User: A tryptophan sits on a strand of nuclear transport factor 2, in the site this nanobody is modelled against.

Target: MGSATRPAPESAWIDASCLTWEGQQFQGKAAIVEKLSSLPFQKIQHSITAQDHQPTPDSCIISMVVGQLKADEDPIMGFHQMFLLKNINDAWVCTNDMFRLALHNFG

Starting nanobody: QLQLVESGGGLVQAGGSMRLSCAASGFTAIAEMGWHRQAPGKQRELVAKIDWFGTDYDDSVKGRFTISRDNTKNTVYLQMNSLKVEDTAVYYCAAAALGDNGPGMYWGQGTQVTVSS

The predicted pose of the binder on its target:
Amino acid sequence: MGSATRPAPESAWIDASCLTWEGQQFQGKAAIVEKLSSLPFQKIQHSITAQDHQPTPDSCIISMVVGQLKADEDPIMGFHQMFLLKNINDAWVCTNDMFRLALHNFG
Amino acid sequence: QLQLVESGGGLVQAGGSMRLSCAASGFTAIAEMGWHRQAPGKQRELVAKIDWFGTDYDDSVKGRFTISRDNTKNTVYLQMNSLKVEDTAVYYCAAAALGDNGPGMYWGQGTQVTVSS
């Protein structure tokens, strides 16, 4: 899955969740699951370069992950991802996820 | 070797006081810690919780119980005053936290609190 750098997939999507994938926004569990299941990759390999985690208000953890991935036979690419995990009624959900492949825009 | 280590339970007379402690170790990040309790034949229920930004209490313990945190020891306390027989339960420390296996609810072994009349 394209977020292997997140903690284990026990975190679920909810109707309030939002995913931004390469600048395109998907709102709600159904849209997010559909987008992620439609990704055109057979194999994805991830390597985490760095990660940072902080508690936030309302029983959340915000995470920033930077790493590399190899999708199928494509060249190794960097990625960065930020996500917010919220504890609701002793269960964890992902309320926000922003994923981008790293672009060499700054030189 | 994620751990929540509880201490402080026991027997106390109604109207008395007791302090529970819970020390956390091994977690990558802790969103909140707290105390839940389970009386015989009942479901486990939240008593109090604390994060870096505030506290929250079940209505049945407001004004009597105080949750607090010692950041230098990563330890959470539950001060229980004006105890009632209905507070009798097994008290569990809980953490909503990120560990090596991802986000989860992590629980201590529980400590018995018995309030006699």

How should I read the comparisons?

Reply: All structures and outcomes here are computed, and none has been checked by experiment. Each variant makes replacements in the reference, the best nanobody so far, and is compared with it. Numbering runs sequentially along each chain, without an antibody scheme.

User: What does Ile30Arg do in CDR1?

Reply: It is expected to reduce affinity greatly. Ile30 only grazes target Pro55, yet with arginine no reliable binding mode emerges. A long, charged side chain may fit poorly here, though so slight a contact explains little.

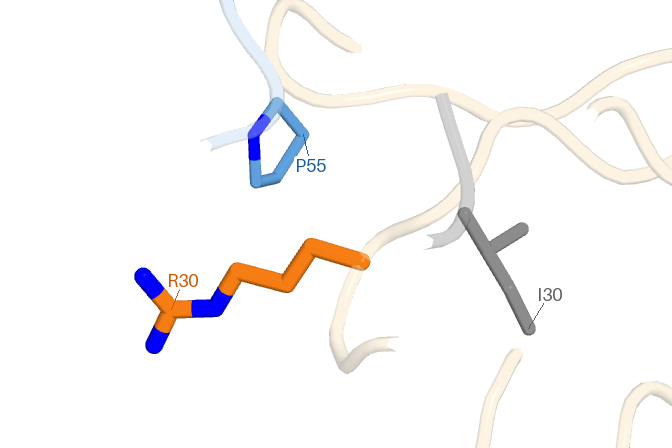
Ile30Arg beside target Pro55, with the old side chain gray, the new one orange and the target blue. Here and below, any dashes link polar atoms that lie close in one sampled model; the text counts only contacts that most of the models share.

User: And Ala96Tyr with Met105Trp, in CDR3?

Reply: The ranking is essentially unchanged. The nanobody sits differently, however: Ala96 rests against target Asn87 and Trp92, whereas Tyr96 meets target His53 and Ile61. Met105 touches target Asp90, while Trp105 finds no consistent partner. Neither replacement is kept.

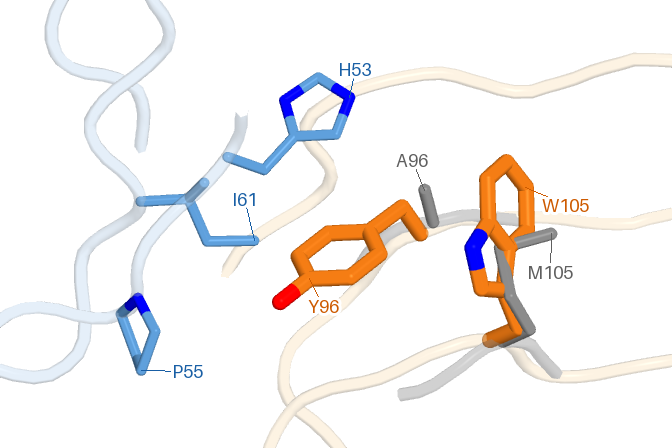
Ala96Tyr and Met105Trp, with target His53, Pro55 and Ile61.

User: What about Ala96Phe alone?

Reply: This variant ranks lower. Alanine's fit against target Asn87 and Trp92 gives way to an uncertain placement, suggesting that the original arrangement lacks room for a ring.

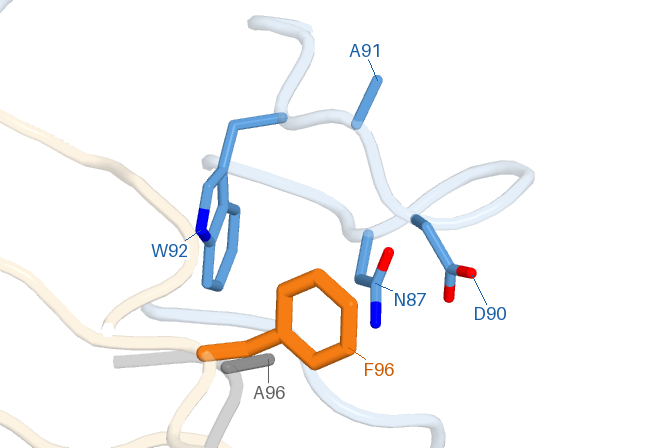
Ala96Phe, with target Asn87, Asp90 and Trp92.

User: How does Ala97Pro fare?

Reply: The predicted effect is negative. Ala97 lightly brushes target Ile61 and Trp92, and the proline variant has no dependable placement. Proline restricts the backbone and may distort CDR3.

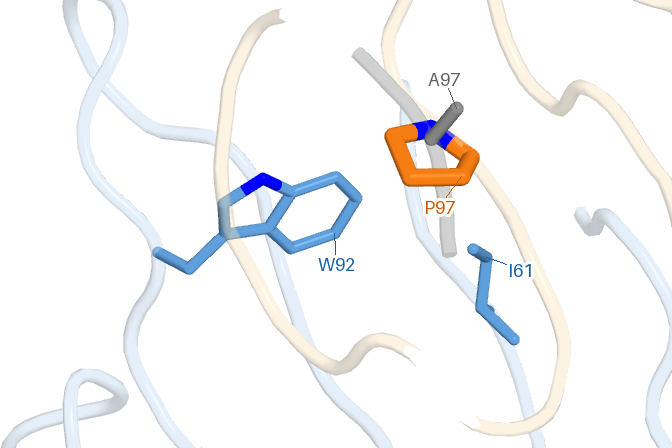
Ala97Pro near target Ile61 and Trp92.

User: Ile30Phe together with Gly104Arg?

Reply: The pair ranks far lower. In the reference, Ile30 skims target Pro55 and the Gly104 backbone hydrogen-bonds to target Trp92. With both enlarged, the complex is poorly defined, and either could be responsible.

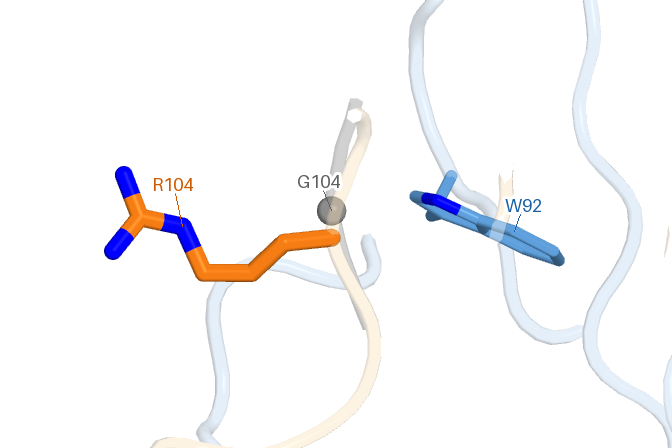
Gly104Arg beside target Trp92.

User: What happens with Gly104Asn?

Reply: The predicted effect is neutral. Asparagine retains the backbone hydrogen bond to target Trp92, so that bond does not require glycine. The reference stays as it is.

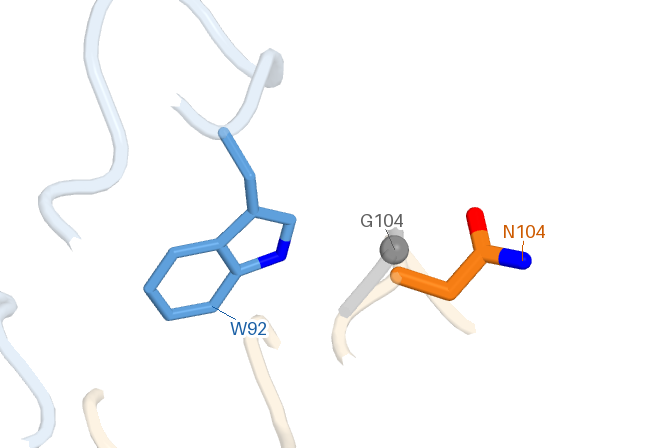
Gly104Asn beside target Trp92.

User: And Leu98Asn with Met105Tyr?

Reply: Together they are expected to reduce affinity sharply. Leu98 lies against target His53 and Met105 against target Asp90, but the variant cannot be placed reliably. Losing leucine's nonpolar surface is a plausible cause, although the pairing leaves that open.

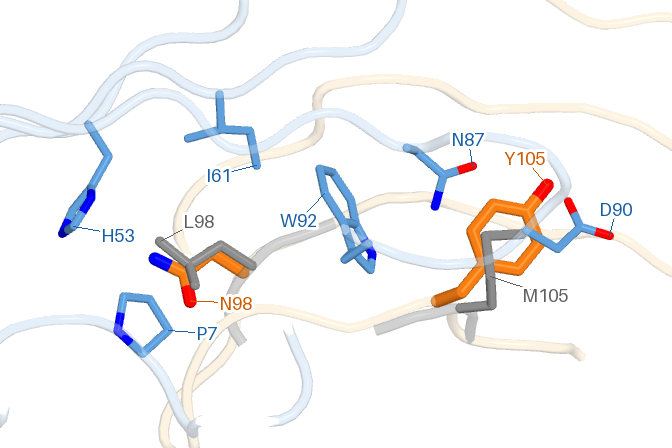
Leu98Asn and Met105Tyr, with target His53, Ile61, Asp90 and Trp92.

User: What does Leu98Phe do?

Reply: It ranks about level and is not kept. The ring holds on to target His53 and also reaches Ile61 and Leu85. Binder Ala29 shifts from target Ile61 to His53, and binder Asp51 gains a hydrogen bond to the backbone of target Ser59. The added contacts bring no clear predicted benefit.

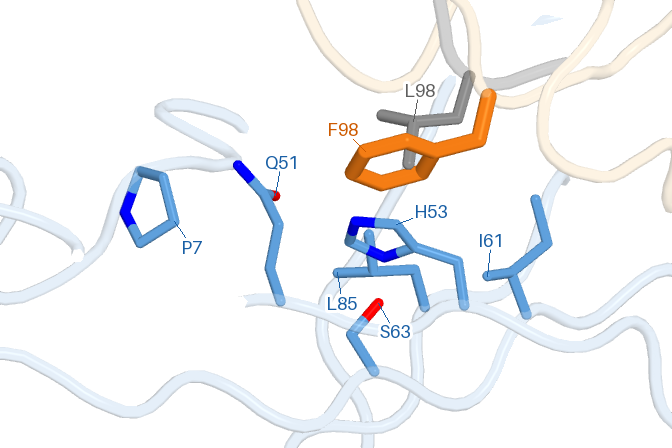
Leu98Phe among target His53, Ile61 and Leu85.

User: How about Glu32Asn in CDR1 with Trp52Leu in CDR2?

Reply: The predicted effect is strongly positive, and this variant becomes the reference. Asn32 keeps glutamate's hydrogen bond to target Ser59 and also nestles against that residue. Leu52 covers target Pro55, as tryptophan does, and adds Thr56, which binder Phe53 releases. Binder Ala31 gains target Cys60 and Trp92, and binder His36 hydrogen-bonds to target Asp90. The smaller side chains may let the nanobody settle closer, but neither can be credited alone.

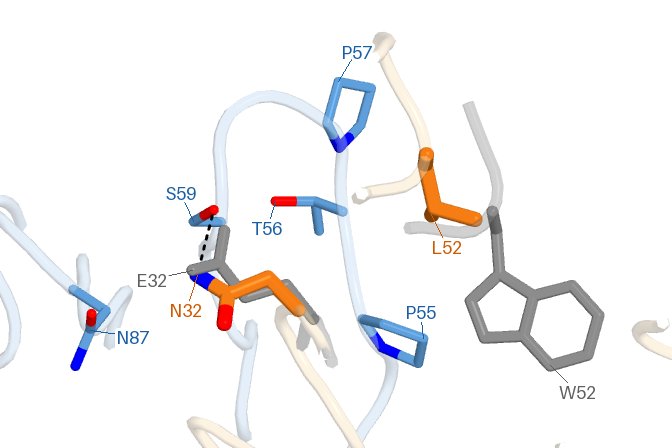
Glu32Asn and Trp52Leu, with target Pro55, Thr56 and Ser59.

User: From there, Leu52Arg with Gly104Ile?

Reply: That variant ranks much lower. No trustworthy arrangement replaces the one where Leu52 covers target Pro55 and Thr56 and Gly104 bonds to target Trp92. A charge on the proline surface or a branched residue in CDR3 could each be to blame.

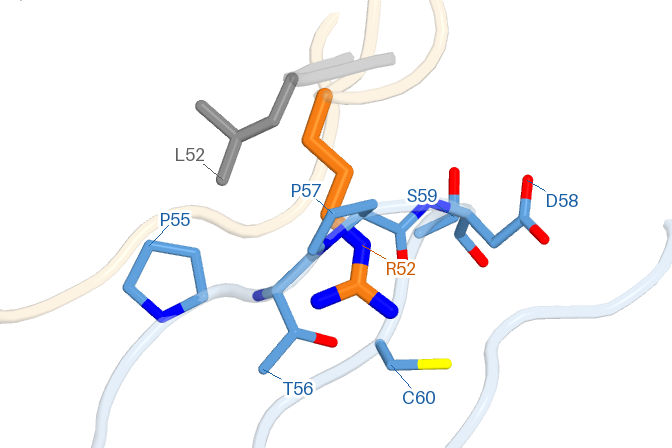
Leu52Arg, with target Pro55, Thr56, Pro57 and Asp58.

User: What about Ala96Leu?

Reply: Its predicted effect is strongly negative. Alanine tucks against target Asn87 and Trp92, while leucine leaves the nanobody's position unresolved. As with phenylalanine, crowding seems likely; tyrosine is tolerated only in a paired variant that sits differently.

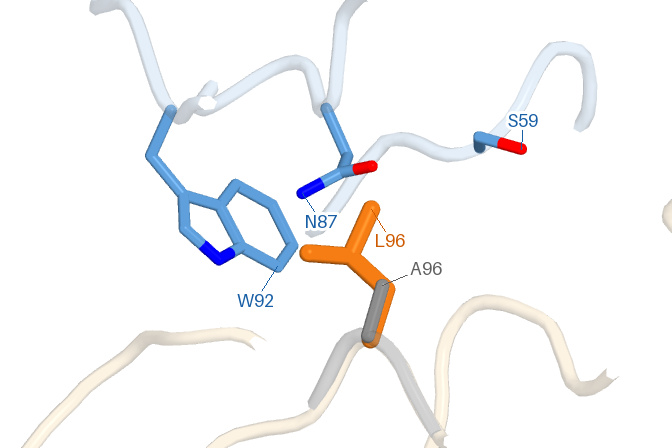
Ala96Leu, with target Ser59, Asn87 and Trp92.

User: And Phe53Glu in CDR2?

Reply: It is expected to enhance affinity and is carried forward. Both side chains lean on target Pro57, so the contacts do not explain the gain.

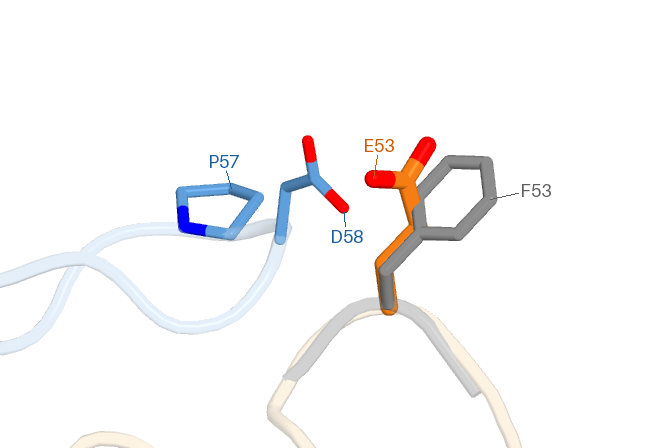
Phe53Glu near target Pro57 and Asp58.

User: What does Gly54Lys do?

Reply: It ranks higher and joins the reference. Glycine has no stable partner on the target, whereas lysine forms a salt bridge with target Asp58. A positive charge probably suits this spot, where binder Asp51 and Glu53 also lie near that acidic residue. Binder Asp51 stops packing against it.

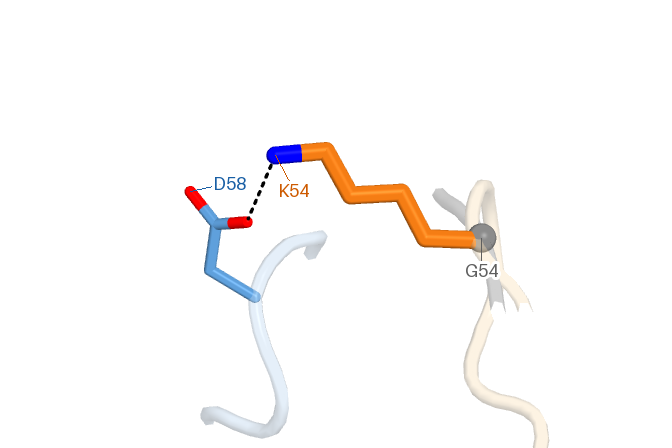
Gly54Lys beside target Asp58.

User: How does Ala31Leu fare in CDR1?

Reply: A large reduction in affinity is expected. Ala31 is surrounded by target Ser59, Cys60, Ile61 and Trp92, and leucine yields no convincing complex. The space appears to fit little more than a methyl group.

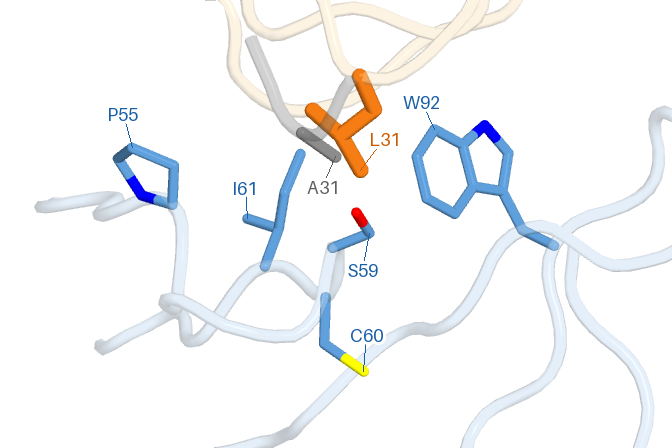
Ala31Leu among target Ser59, Cys60, Ile61 and Trp92.

User: Pro103Thr with Met105Lys?

Reply: Predicted affinity hardly moves, so the reference stands. Pro103 touches target Pro9, Leu85 and Trp92, of which threonine keeps only Trp92. Lys105 turns methionine's contact with target Asp90 into a salt bridge, and binder Asn32 gains a hydrogen bond to target Asn87. Meanwhile, binder Ala31 loses target Cys60, and binder Gly104 loses its bond to target Trp92. Gains and losses may cancel.

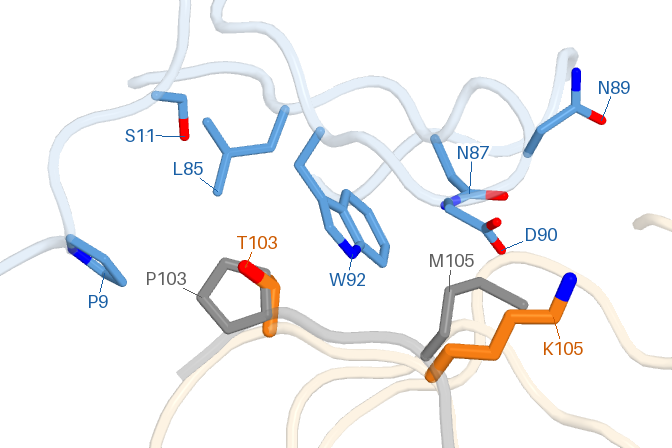
Pro103Thr and Met105Lys, with target Pro9, Leu85, Asp90 and Trp92.

User: What about Asp51Glu?

Reply: It ranks about the same and is set aside. Aspartate hydrogen-bonds to target Ser59; glutamate instead lies against target Asp58 and bonds to its backbone. Both put a negative charge near that aspartate, so any repulsion presumably remains.

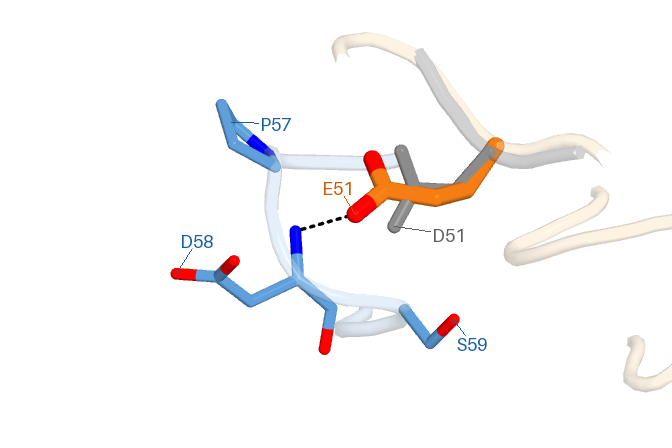
Asp51Glu, with target Pro57, Asp58 and Ser59.

User: And Asn32His?

Reply: The predicted effect is negligible, and asparagine stays. Histidine preserves the hydrogen bond and packing with target Ser59 and also touches target Asn87, while binder Asp51 loses its bond to that serine.

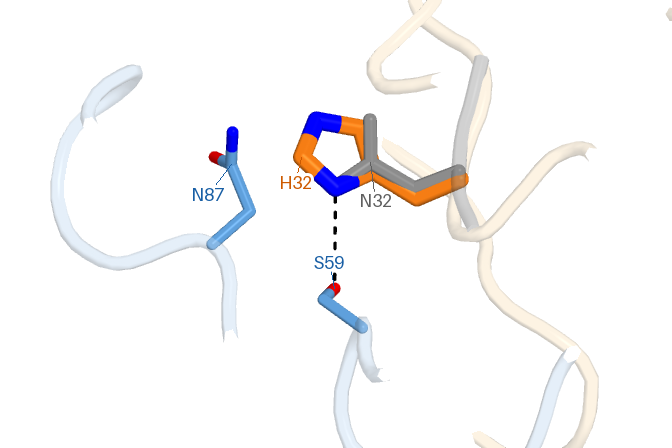
Asn32His, with target Ser59 and Asn87.

User: Which design ranks highest overall?

Reply: The one carrying Glu32Asn, Trp52Leu, Phe53Glu and Gly54Lys. It ranks far above the start, and its interface is predicted with confidence.

Its sequence: QLQLVESGGGLVQAGGSMRLSCAASGFTAIANMGWHRQAPGKQRELVAKIDLEKTDYDDSVKGRFTISRDNTKNTVYLQMNSLKVEDTAVYYCAAAALGDNGPGMYWGQGTQVTVSS

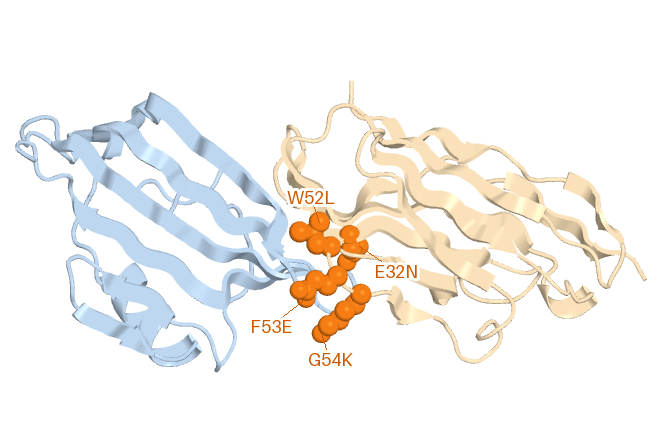
The whole complex, with the target pale blue, the nanobody pale orange and the side chains from Glu32Asn, Trp52Leu, Phe53Glu and Gly54Lys as orange spheres.

User: What does this target want from a binder?

Reply: The predictions favor small side chains against target Trp92, with alanine at binder positions 31 and 96. Binder Pro103 and the Gly104 backbone also meet that tryptophan, and Met105 meets target Asp90, though this stretch tolerates some change. Binder Thr28, Ala29 and a hydrophobic residue at 98, leucine or phenylalanine, cover target His53 and Ile61.

Along target Pro55 to Ser59, they favor a compact hydrogen-bonding residue at binder position 32, asparagine or histidine, together with leucine at 52. Glutamate is preferred to phenylalanine at 53, and lysine at 54 pairs with target Asp58.

They disfavor extra bulk at binder positions 31 and 96, arginine at 30 and proline at 97. Phenylalanine at 30, arginine at 52, asparagine at 98, arginine or isoleucine at 104 and tyrosine at 105 also warrant caution, although each ranks lower only as part of a pair.